# Design review: a minibinder against RNA 2',3'-cyclic phosphodiesterase

The binder covered a stretch of beta strands and adjoining loops on an RNA 2',3'-cyclic phosphodiesterase from the FCB group of bacteria, a surface that mixed aromatic side chains with polar and charged ones. All structures and binding outcomes here were predicted by computation, and none was measured.

Target sequence: MRLFVALELSRDSIQALELWRKPLVIKYPLLKWTSESQLHITLRFLGDCNPDDVIPKMKALALRELLPVEYTLSDIGDFGKPPFVIWLSGKFSSSLYTMASRLEHIPDEHGNTGETGRFIPHVTIARVRSGVQCPRLNPDISIQGAAQSVNLVESVLTSKGPVYSTLYTVS

Starting binder, 74 residues: MTERQIAEYQYFMKLIMNGEGGGLGDYSTERLEQWIERFEAVLNHPLFQKKPEAERRSFRRDINVLKEEVEARK

The two are predicted to dock like this:
């Protein structure tokens, strides 16, 4: 299964994000805006792994003691060349970085432990389809919240988009 | 190309393959071909060729997923 680990955004944060982006959705209707049910803070991509191997390792990391993870979503960026996603980032409590460090002990699909690149926590909020110029978004944003859960998620990529299924939750 | 840039492209591929923000059907053939060109440059770069064979094979497989999408549109 293609697996990743993500923090769950609080309900209030999702509602605040929806209110904040509503005028942007109207102004930039050609962007494909990420659905509310798919908003999350990505912590790690594992790739094709067996969840029966991952879940016991995740349990052994004592991640519950690091919850809740406090965050402020305050920065807008894009990714890709040319840009294909627009995401939020910001400030996170030190417990997020401790959690990410512990999650590095879980081997990925190639047996690698430890992150070989920089970890950048983010929330994908929109994608830039072909034929659409990525807009320069500079509106003020400050969404404060606390993640109460960290999830192990299966991603199945379809022609219409990903299908996400939560396999295990620490809360 | 630096090691940091290679890591950024590897991360970019992970975003695509996990469906961050959507499916491949939302991207033109031209955009997919531009992505494939960049990823092939990474695959053939000396710094990337030093990576473990399993990692290189997985990255090549992901490039082929994009190529198959382009071919299916012809």
């Amino acid at each position: 299964m293609r697996l990743f680990v993500a923090l769950e955004l609080s309900r209030d944060s999702i509602q605040a994000l929806e209110l904040w982006r509503k005028p942007l959705v109207i102004k930039y209707p050609l962007l494909k805006w990420t659905s509310e049910s798919q908003l999350h803070i990505t912590l790690r991509f594992l790739g094709d792994c067996n969840p029966d191997d991952v879940i016991p390792k995740m349990k052994a990391l004592a991640l519950r003691e690091l919850l809740p993870v406090e965050y402020t979503l305050s920065d807008i960026g894009d990714f890709g060349k040319p840009p294909f996603v627009i995401w939020l980032s910001g400030k996170f409590s030190s417990s997020l970085y401790t959690m990410a460090s512990r999650l590095e002990h879980i081997p990925d699909e190639h047996g690698n432990t430890g992150e070989t690149g920089r970890f950048i926590p983010h929330v994908t909020i929109a994608r830039v389809r072909s034929g659409v110029q990525c807009p320069r978004l500079n509106p003020d944003i400050s969404i404060q919240g606390a993640a109460q859960s960290v999830n192990l998620v299966e991603s199945v990529l379809t022609s219409k988009g990903p299908v996400y299924s939560t396999l295990y939750t620490v809360s | 190309m630096t090691e940091r840039q290679i890591a950024e492209y590897q991360y970019f591929m992970k975003l695509i393959m996990n469906g961050e923000g959507g499916g491949l059907g939302d991207y033109s053939t031209e955009r997919l071909e531009q992505w494939i060109e960049r990823f092939e440059a990474v695959l053939n770069h000396p710094l990337f060729q030093k990576k473990p064979e399993a990692e290189r094979r997985s990255f090549r497989r992901d490039i082929n997923v994009l190529k198959e999408e382009v071919e299916a549109r012809k």

In the starting model, the binder's first helix lay across the target's Phe45, Phe79, Phe84 and Trp87. In the following loop, binder Glu20 hydrogen-bonded to target His40, Thr42, His122 and Thr124. The second helix met the target near Pro82, and the fourth near His110.

Each candidate was built on the template, meaning the best design so far, and its changes were carried forward only if it outranked that template. Changes always refer to binder residues.

## Candidate 1

The binder was changed by Leu15Met and Met17Ala, both in the first helix, and binding was predicted to suffer. Leu15 had nestled among the target's Phe45, Phe79, Phe84 and Trp87, whereas methionine kept only Phe45 and Phe79. Ala17 settled against target Arg2, but binder Glu20 lost its bond to target His40. Branched leucine may have filled the aromatic patch better.

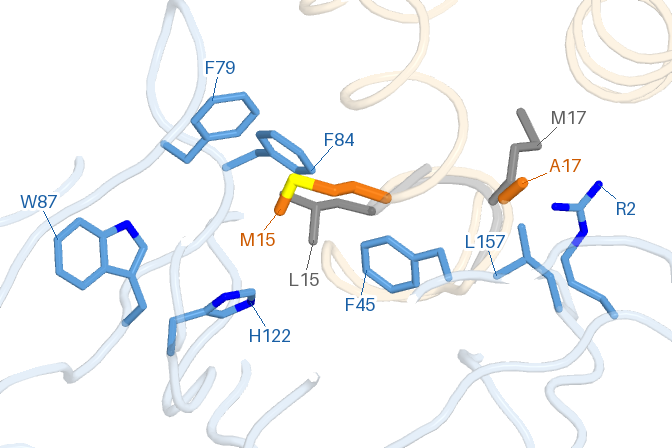
Leu15Met and Met17Ala near Arg2, Phe45, Phe79, Phe84 and Trp87, with old side chains gray, new ones orange and target residues blue. Throughout, dashed lines are the polar contacts of just the one model drawn; the discussion ignores those that don't recur across predictions.

## Candidate 2

With Glu8Leu and Tyr11Arg in the first helix, affinity was expected to fall. Tyr11 had rested on the target's Phe45, Phe79 and Trp87, while arginine only brushed Arg118, Ile120 and His122. Leu8 also made less contact with target Phe79 than glutamate had. A flexible, charged chain was probably a poor substitute for a ring among these aromatics.

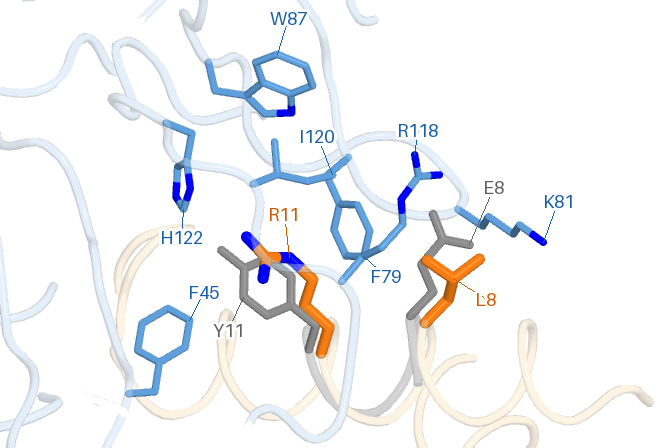
Tyr11Arg and Glu8Leu beside target Phe45, Phe79, Trp87 and Arg118.

## Candidate 3

Under Tyr11His and Arg31Val, the modelled interaction was disfavoured. The smaller, more polar histidine kept only target Phe45. In the second helix, valine gave up arginine's contact with target Pro82 and merely grazed Ser130. Binder Arg38 reached target Lys81, but Glu20 lost its bond to target His40. Either shortened side chain could have been responsible.

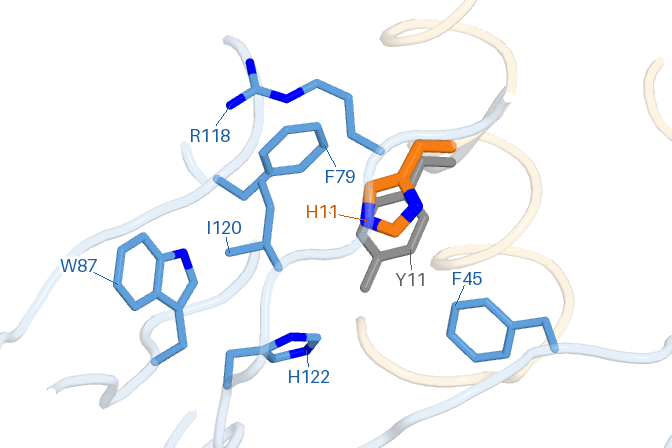
Tyr11His with target Phe45, Phe79 and Trp87.

## Candidate 4

With Gly21Arg in the loop and Ala54Val in the fourth helix, the design was predicted to be a far inferior binder. The original residues had lightly touched target Arg127 and His110, respectively. The new complex could not be modelled reliably, so crowding or repulsion between Arg21 and target Arg127 remained only a possibility.

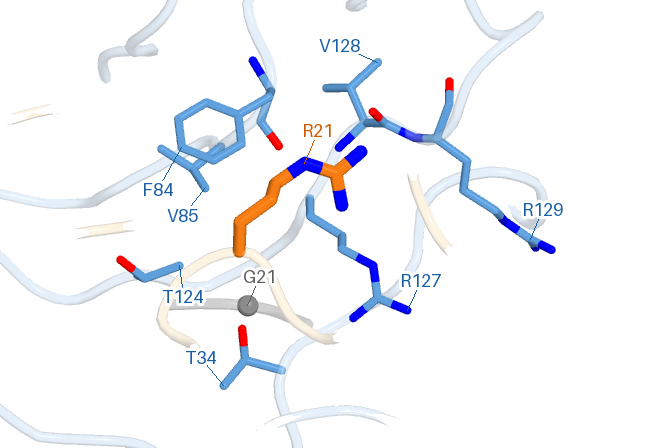
Gly21Arg laid onto the template's pose, near target Phe84, Val85 and Arg127.

## Candidate 5

Judged against the template, the Asp26Ala and Trp35Phe candidate had a looser predicted hold. Asp26, in the loop, had formed a salt bridge with target Lys32, and Trp35, in the second helix, had leaned on target Phe84. The changes removed a charge and shrank a ring, but the binder's placement was too uncertain to show which mattered.

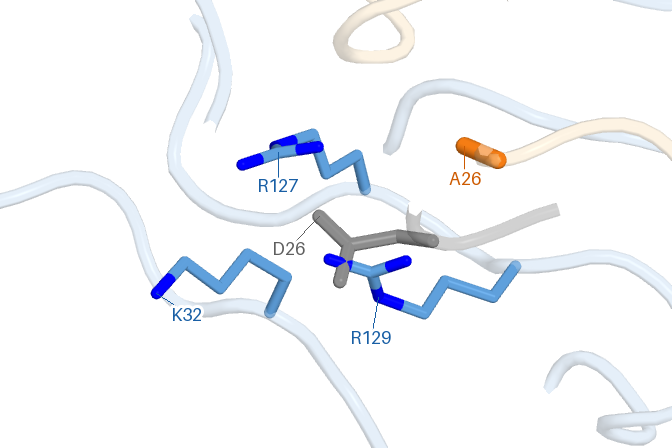
Asp26Ala near target Lys32, Arg127 and Arg129.

## Candidate 6

Leu24Val and Ser58Gln brought a large impairment in computed binding. Leu24, in the loop, had skimmed target Leu157, Thr158 and Ser159, while Ser58, in the fourth helix, had sat against target His110. No dependable arrangement emerged, and those modest original contacts did not explain so large a drop.

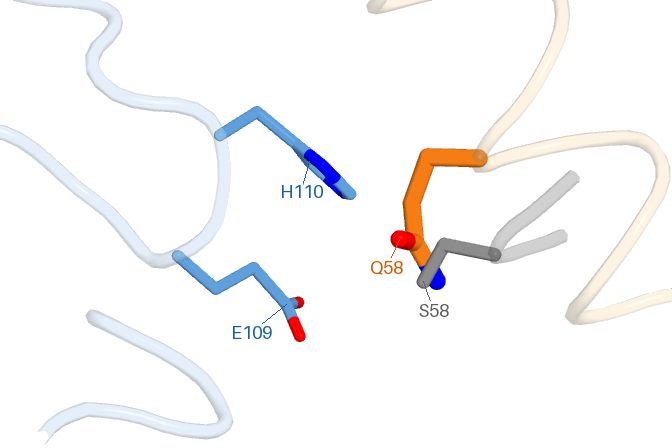
Ser58Gln beside target Glu109 and His110.

## Candidate 7

Given Glu55Asp and Ser58Asn in the fourth helix, affinity was expected to decrease. Glu55 had lain at the edge of target His110 and Asn112, and aspartate kept its charge with less reach. Asparagine added bulk where serine had met His110. The docking was uncertain, so a preference for a small residue at 58 was only a guess.

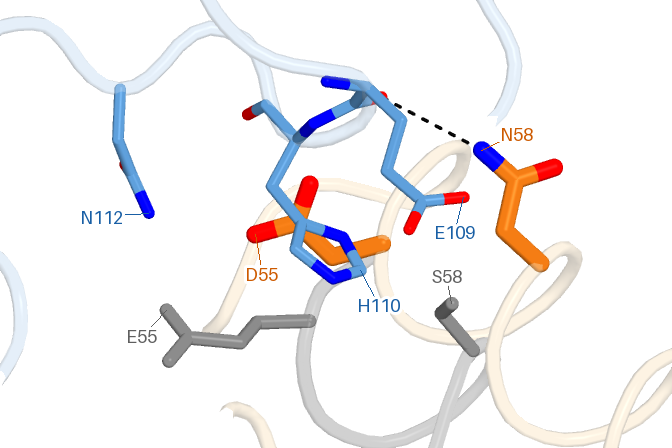
Ser58Asn and Glu55Asp near target Glu109, His110 and Asn112.

## Candidate 8

With Lys14Gly and Ala54Gln, the interaction was predicted to be less favourable. Glycine left little of the contact that Lys14 had made with target Phe45. Gln54, however, pressed more fully on target His110, and the binder's Tyr11 and Arg31 gained contacts with target Ile120 and Phe84, respectively. Uncovering Phe45, or loosening the first helix with glycine, may have outweighed those gains.

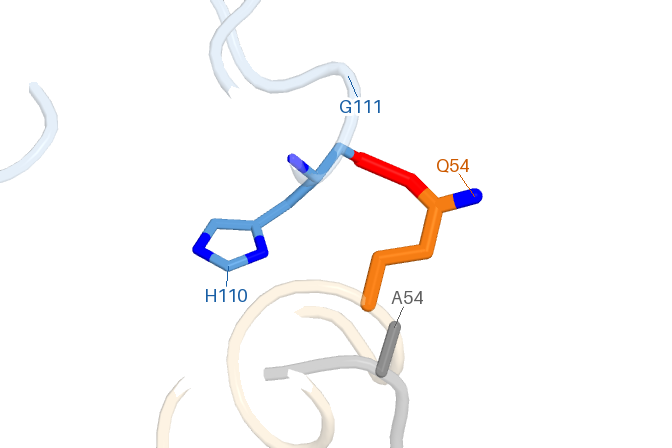
Ala54Gln beside target His110 and Gly111.

## Candidate 9

Carrying Asp26Ala and Arg31Tyr, the design came out as an inferior binder in the prediction. It lacked the acid that had paired with target Lys32, and a rigid ring replaced the flexible arginine at target Pro82. As with the earlier Asp26Ala candidate, the binder found no reliable placement, which cast suspicion on that shared change without isolating it.

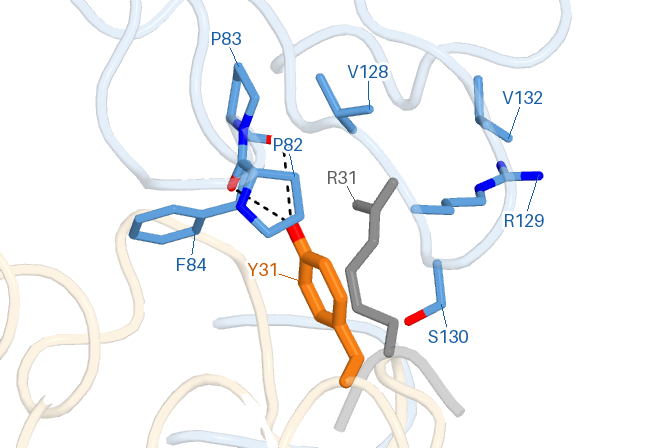
Arg31Tyr near target Pro82, Pro83, Phe84 and Ser130.

## Candidate 10

Compared with the template, Ala7Ser and Arg61Val gave a looser modelled grip. Position 7, in the first helix, had no lasting target contact either way. In the fourth helix, valine lost arginine's faint contact with target Asp48. Binder Ser58 gained a hydrogen bond to target Glu109, while binder Phe12 slipped off target Gly80. These small shifts offered no clear explanation.

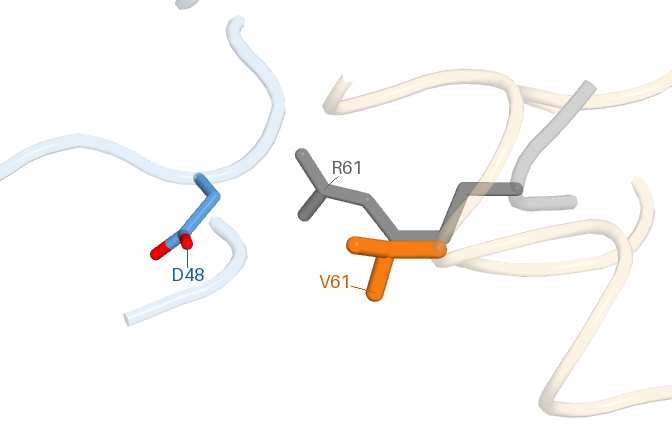
Arg61Val with target Asp48.

## Candidate 11

The binder received Leu24Phe and Arg31Lys, and predicted binding was impaired. Phe24 made fuller contact with target Leu157, but Lys31 only brushed target Pro82 and Ser130, and binder Glu20 lost its bond to target His40. Lysine preserved the charge, so any cost at position 31 probably reflected arginine's longer reach and broad, flat tip.

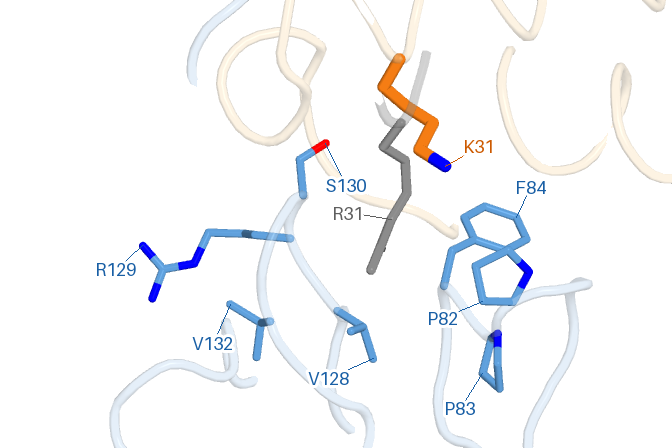
Arg31Lys near target Pro82, Pro83 and Ser130.

## Candidate 12

With Glu8Asp and Asp26Ser, affinity was expected to drop. One change shortened the side chain that had rested on target Phe79, and the other removed the charge facing target Lys32. The complex was again poorly defined. Serine thus did no more than alanine to secure a pose, which suggested that the loop benefited from aspartate.

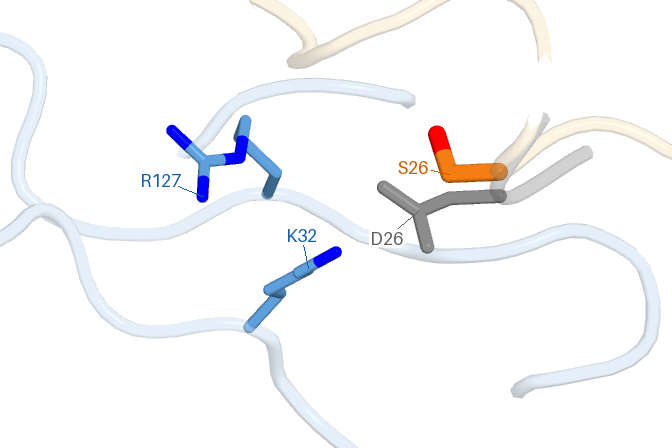
Asp26Ser beside target Lys32 and Arg127.

## Candidate 13

Under Gly21Ala and Leu24Ala, both in the loop, the computed interaction was disfavoured. The new methyl group at 21 met target Phe84, while Ala24 lost leucine's light contacts around target Leu157. The backbone of binder Met17 gained a hydrogen bond to target Arg2, but binder Leu15 came off Phe84. Trimming Leu24 may have cost more than the methyl added.

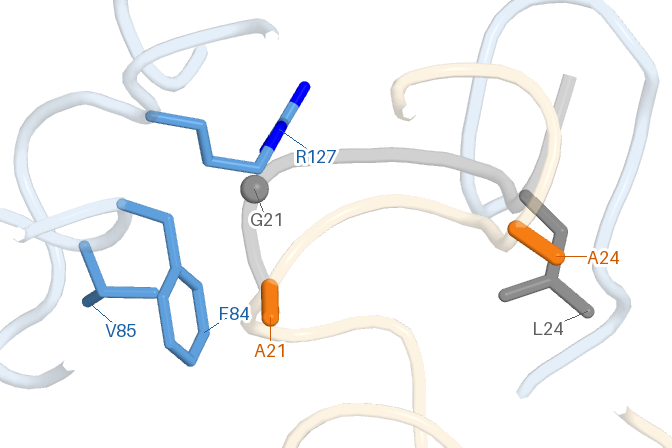
Gly21Ala and Leu24Ala, with the old binder laid onto the new pose, near target Phe84, Val85 and Arg127.

## Candidate 14

With Met17Gly and Arg31Glu installed, the design was predicted to be a much poorer binder. Met17 had only grazed target Arg2 and Leu157, but glycine could have destabilised the end of the first helix. Glutamate reversed the charge beside target Pro82. Without a trustworthy model of the complex, neither explanation could be checked.

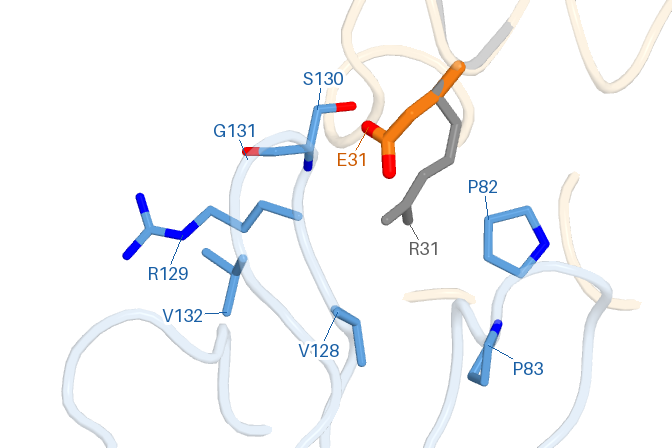
Arg31Glu laid onto the template's pose, near target Pro82, Pro83 and Ser130.

## Candidate 15

Judged against the template, the Tyr11Phe and Ala54Arg candidate had a firmer predicted hold. Phe11 stayed on the target's Phe45 and Phe79, though it left Trp87. Arg54 reached much further than alanine, lying against target His110 and hydrogen-bonding to the backbone of Glu109. Binder Ser58 also bonded to Glu109, although binder Asp62 came close to that like charge.

Keeping a large hydrophobic ring at 11 and extending a hydrogen-bond donor from 54 could both have helped. This candidate replaced the starting design as the template.

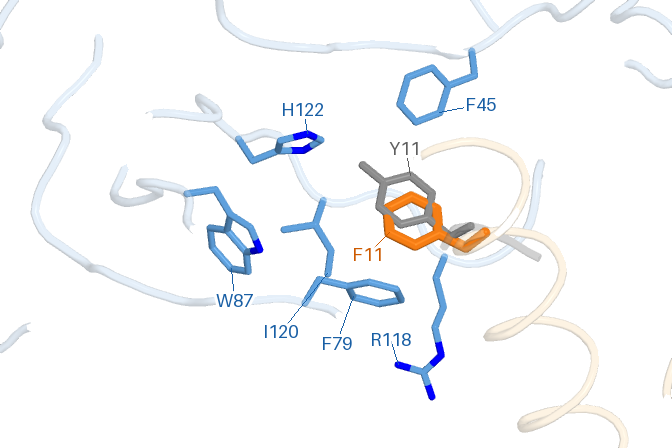
Tyr11Phe with target Phe45, Phe79, Trp87 and Ile120.

## Candidate 16

The binder was changed by Phe12Trp and Gly19Trp, and predicted binding was enhanced. In the first helix, Trp12 kept the target's Phe79 and Phe84 and also covered Gly80 and Lys81. In the loop, where glycine had made only glancing contacts, Trp19 lay across target Arg2, Ser155, Val156 and Leu157. The broad rings probably buried surface that had been left open.

Nearby contacts shifted too. Binder Gln10 met target Gly117, Phe11 traded target Phe45 for Ile120, and Lys14 bonded to target Thr116. Binder Met17 stopped resting on target Arg2, and Asn18 lost its backbone bond to target Ser155. Both tryptophans joined the template.

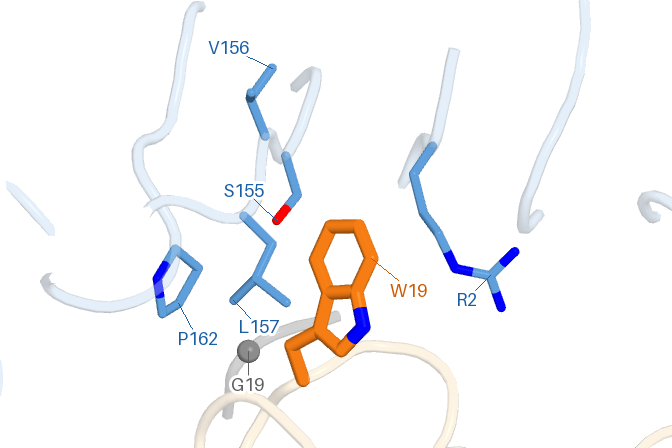
Gly19Trp with target Arg2, Ser155, Val156 and Leu157.

## Candidate 17

Given Arg54Asn and Ser58Leu, affinity was expected to decline. In the current template, Arg54 had bonded to the backbone of target His110 and rested on Gly111 and Asn112, whereas asparagine scarcely reached Asn112. Leu58 kept contact with His110 but could not make serine's hydrogen bond to Asn112. Losing these polar links probably outweighed new contacts from binder Phe11 to target His122 and binder Arg38 to target Lys81. The template was retained.

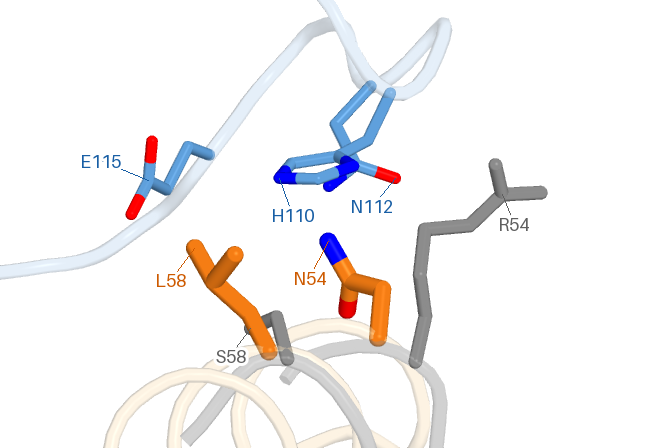
Arg54Asn and Ser58Leu, with the old binder laid onto the new pose, near target His110 and Asn112.

## Candidate 18

Under Gly21Ala and Glu68Arg, the modelled interaction was favoured. Ala21 settled on target Phe84, which glycine had only skimmed. Position 68, in the fourth helix, made no lasting target contact before or after. Binder Ala7 gained a backbone-to-backbone hydrogen bond with target Arg118, while Phe11 and Glu20 rested on target His122 and Thr124, respectively.

The methyl group plausibly filled a small gap, this time with Leu24 intact, though an indirect effect of Arg68 could not be excluded. Both changes were kept.

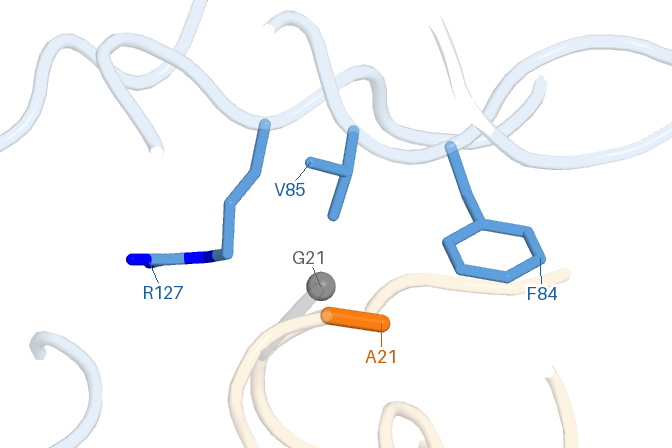
Gly21Ala beside target Phe84, Val85 and Arg127.

## The resulting design

Candidate 18 was the best overall, carrying Tyr11Phe, Phe12Trp, Gly19Trp, Gly21Ala, Ala54Arg and Glu68Arg. Its predicted binding was far better than that of the start, and its interface was modelled with confidence.

Final sequence: MTERQIAEYQFWMKLIMNWEAGGLGDYSTERLEQWIERFEAVLNHPLFQKKPERERRSFRRDINVLKREVEARK

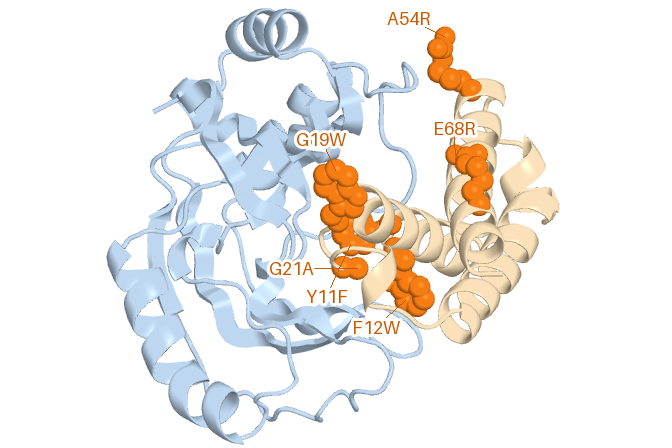
The final complex, with the target pale blue, the binder pale orange and side chains that differ from the start shown as orange spheres.

## What this target wants from a binder

The predictions favoured a hydrophobic first helix over the target's Phe45, Phe79 and Phe84, with phenylalanine at binder position 11, tryptophan at 12 and leucine at 15. Lys14 covered target Phe45 and bonded to Thr116. In the loop, they favoured a broad ring at 19 against target Arg2 and Leu157, and a small side chain at 21 against Phe84. Binder Glu20, never varied, kept its bonds to target His122 and Thr124.

Around that core, the models preferred side chains able to make hydrogen bonds. Binder Arg31 ended up bonded to the backbone of target Pro82 and Pro83, while Arg54 and Ser58 held the target loop from His110 to Asn112. Asp26 appeared worth keeping, although it finished against target Arg129 and Ser130, so its original salt bridge may not have been the reason.

The predictions argued against arginine or histidine at 11, glycine at 14 or 17, arginine at 21, and the replacements tried for Leu24, Asp26, Arg31 and Ser58. Because the changes were made in pairs, each of these preferences remained an inference.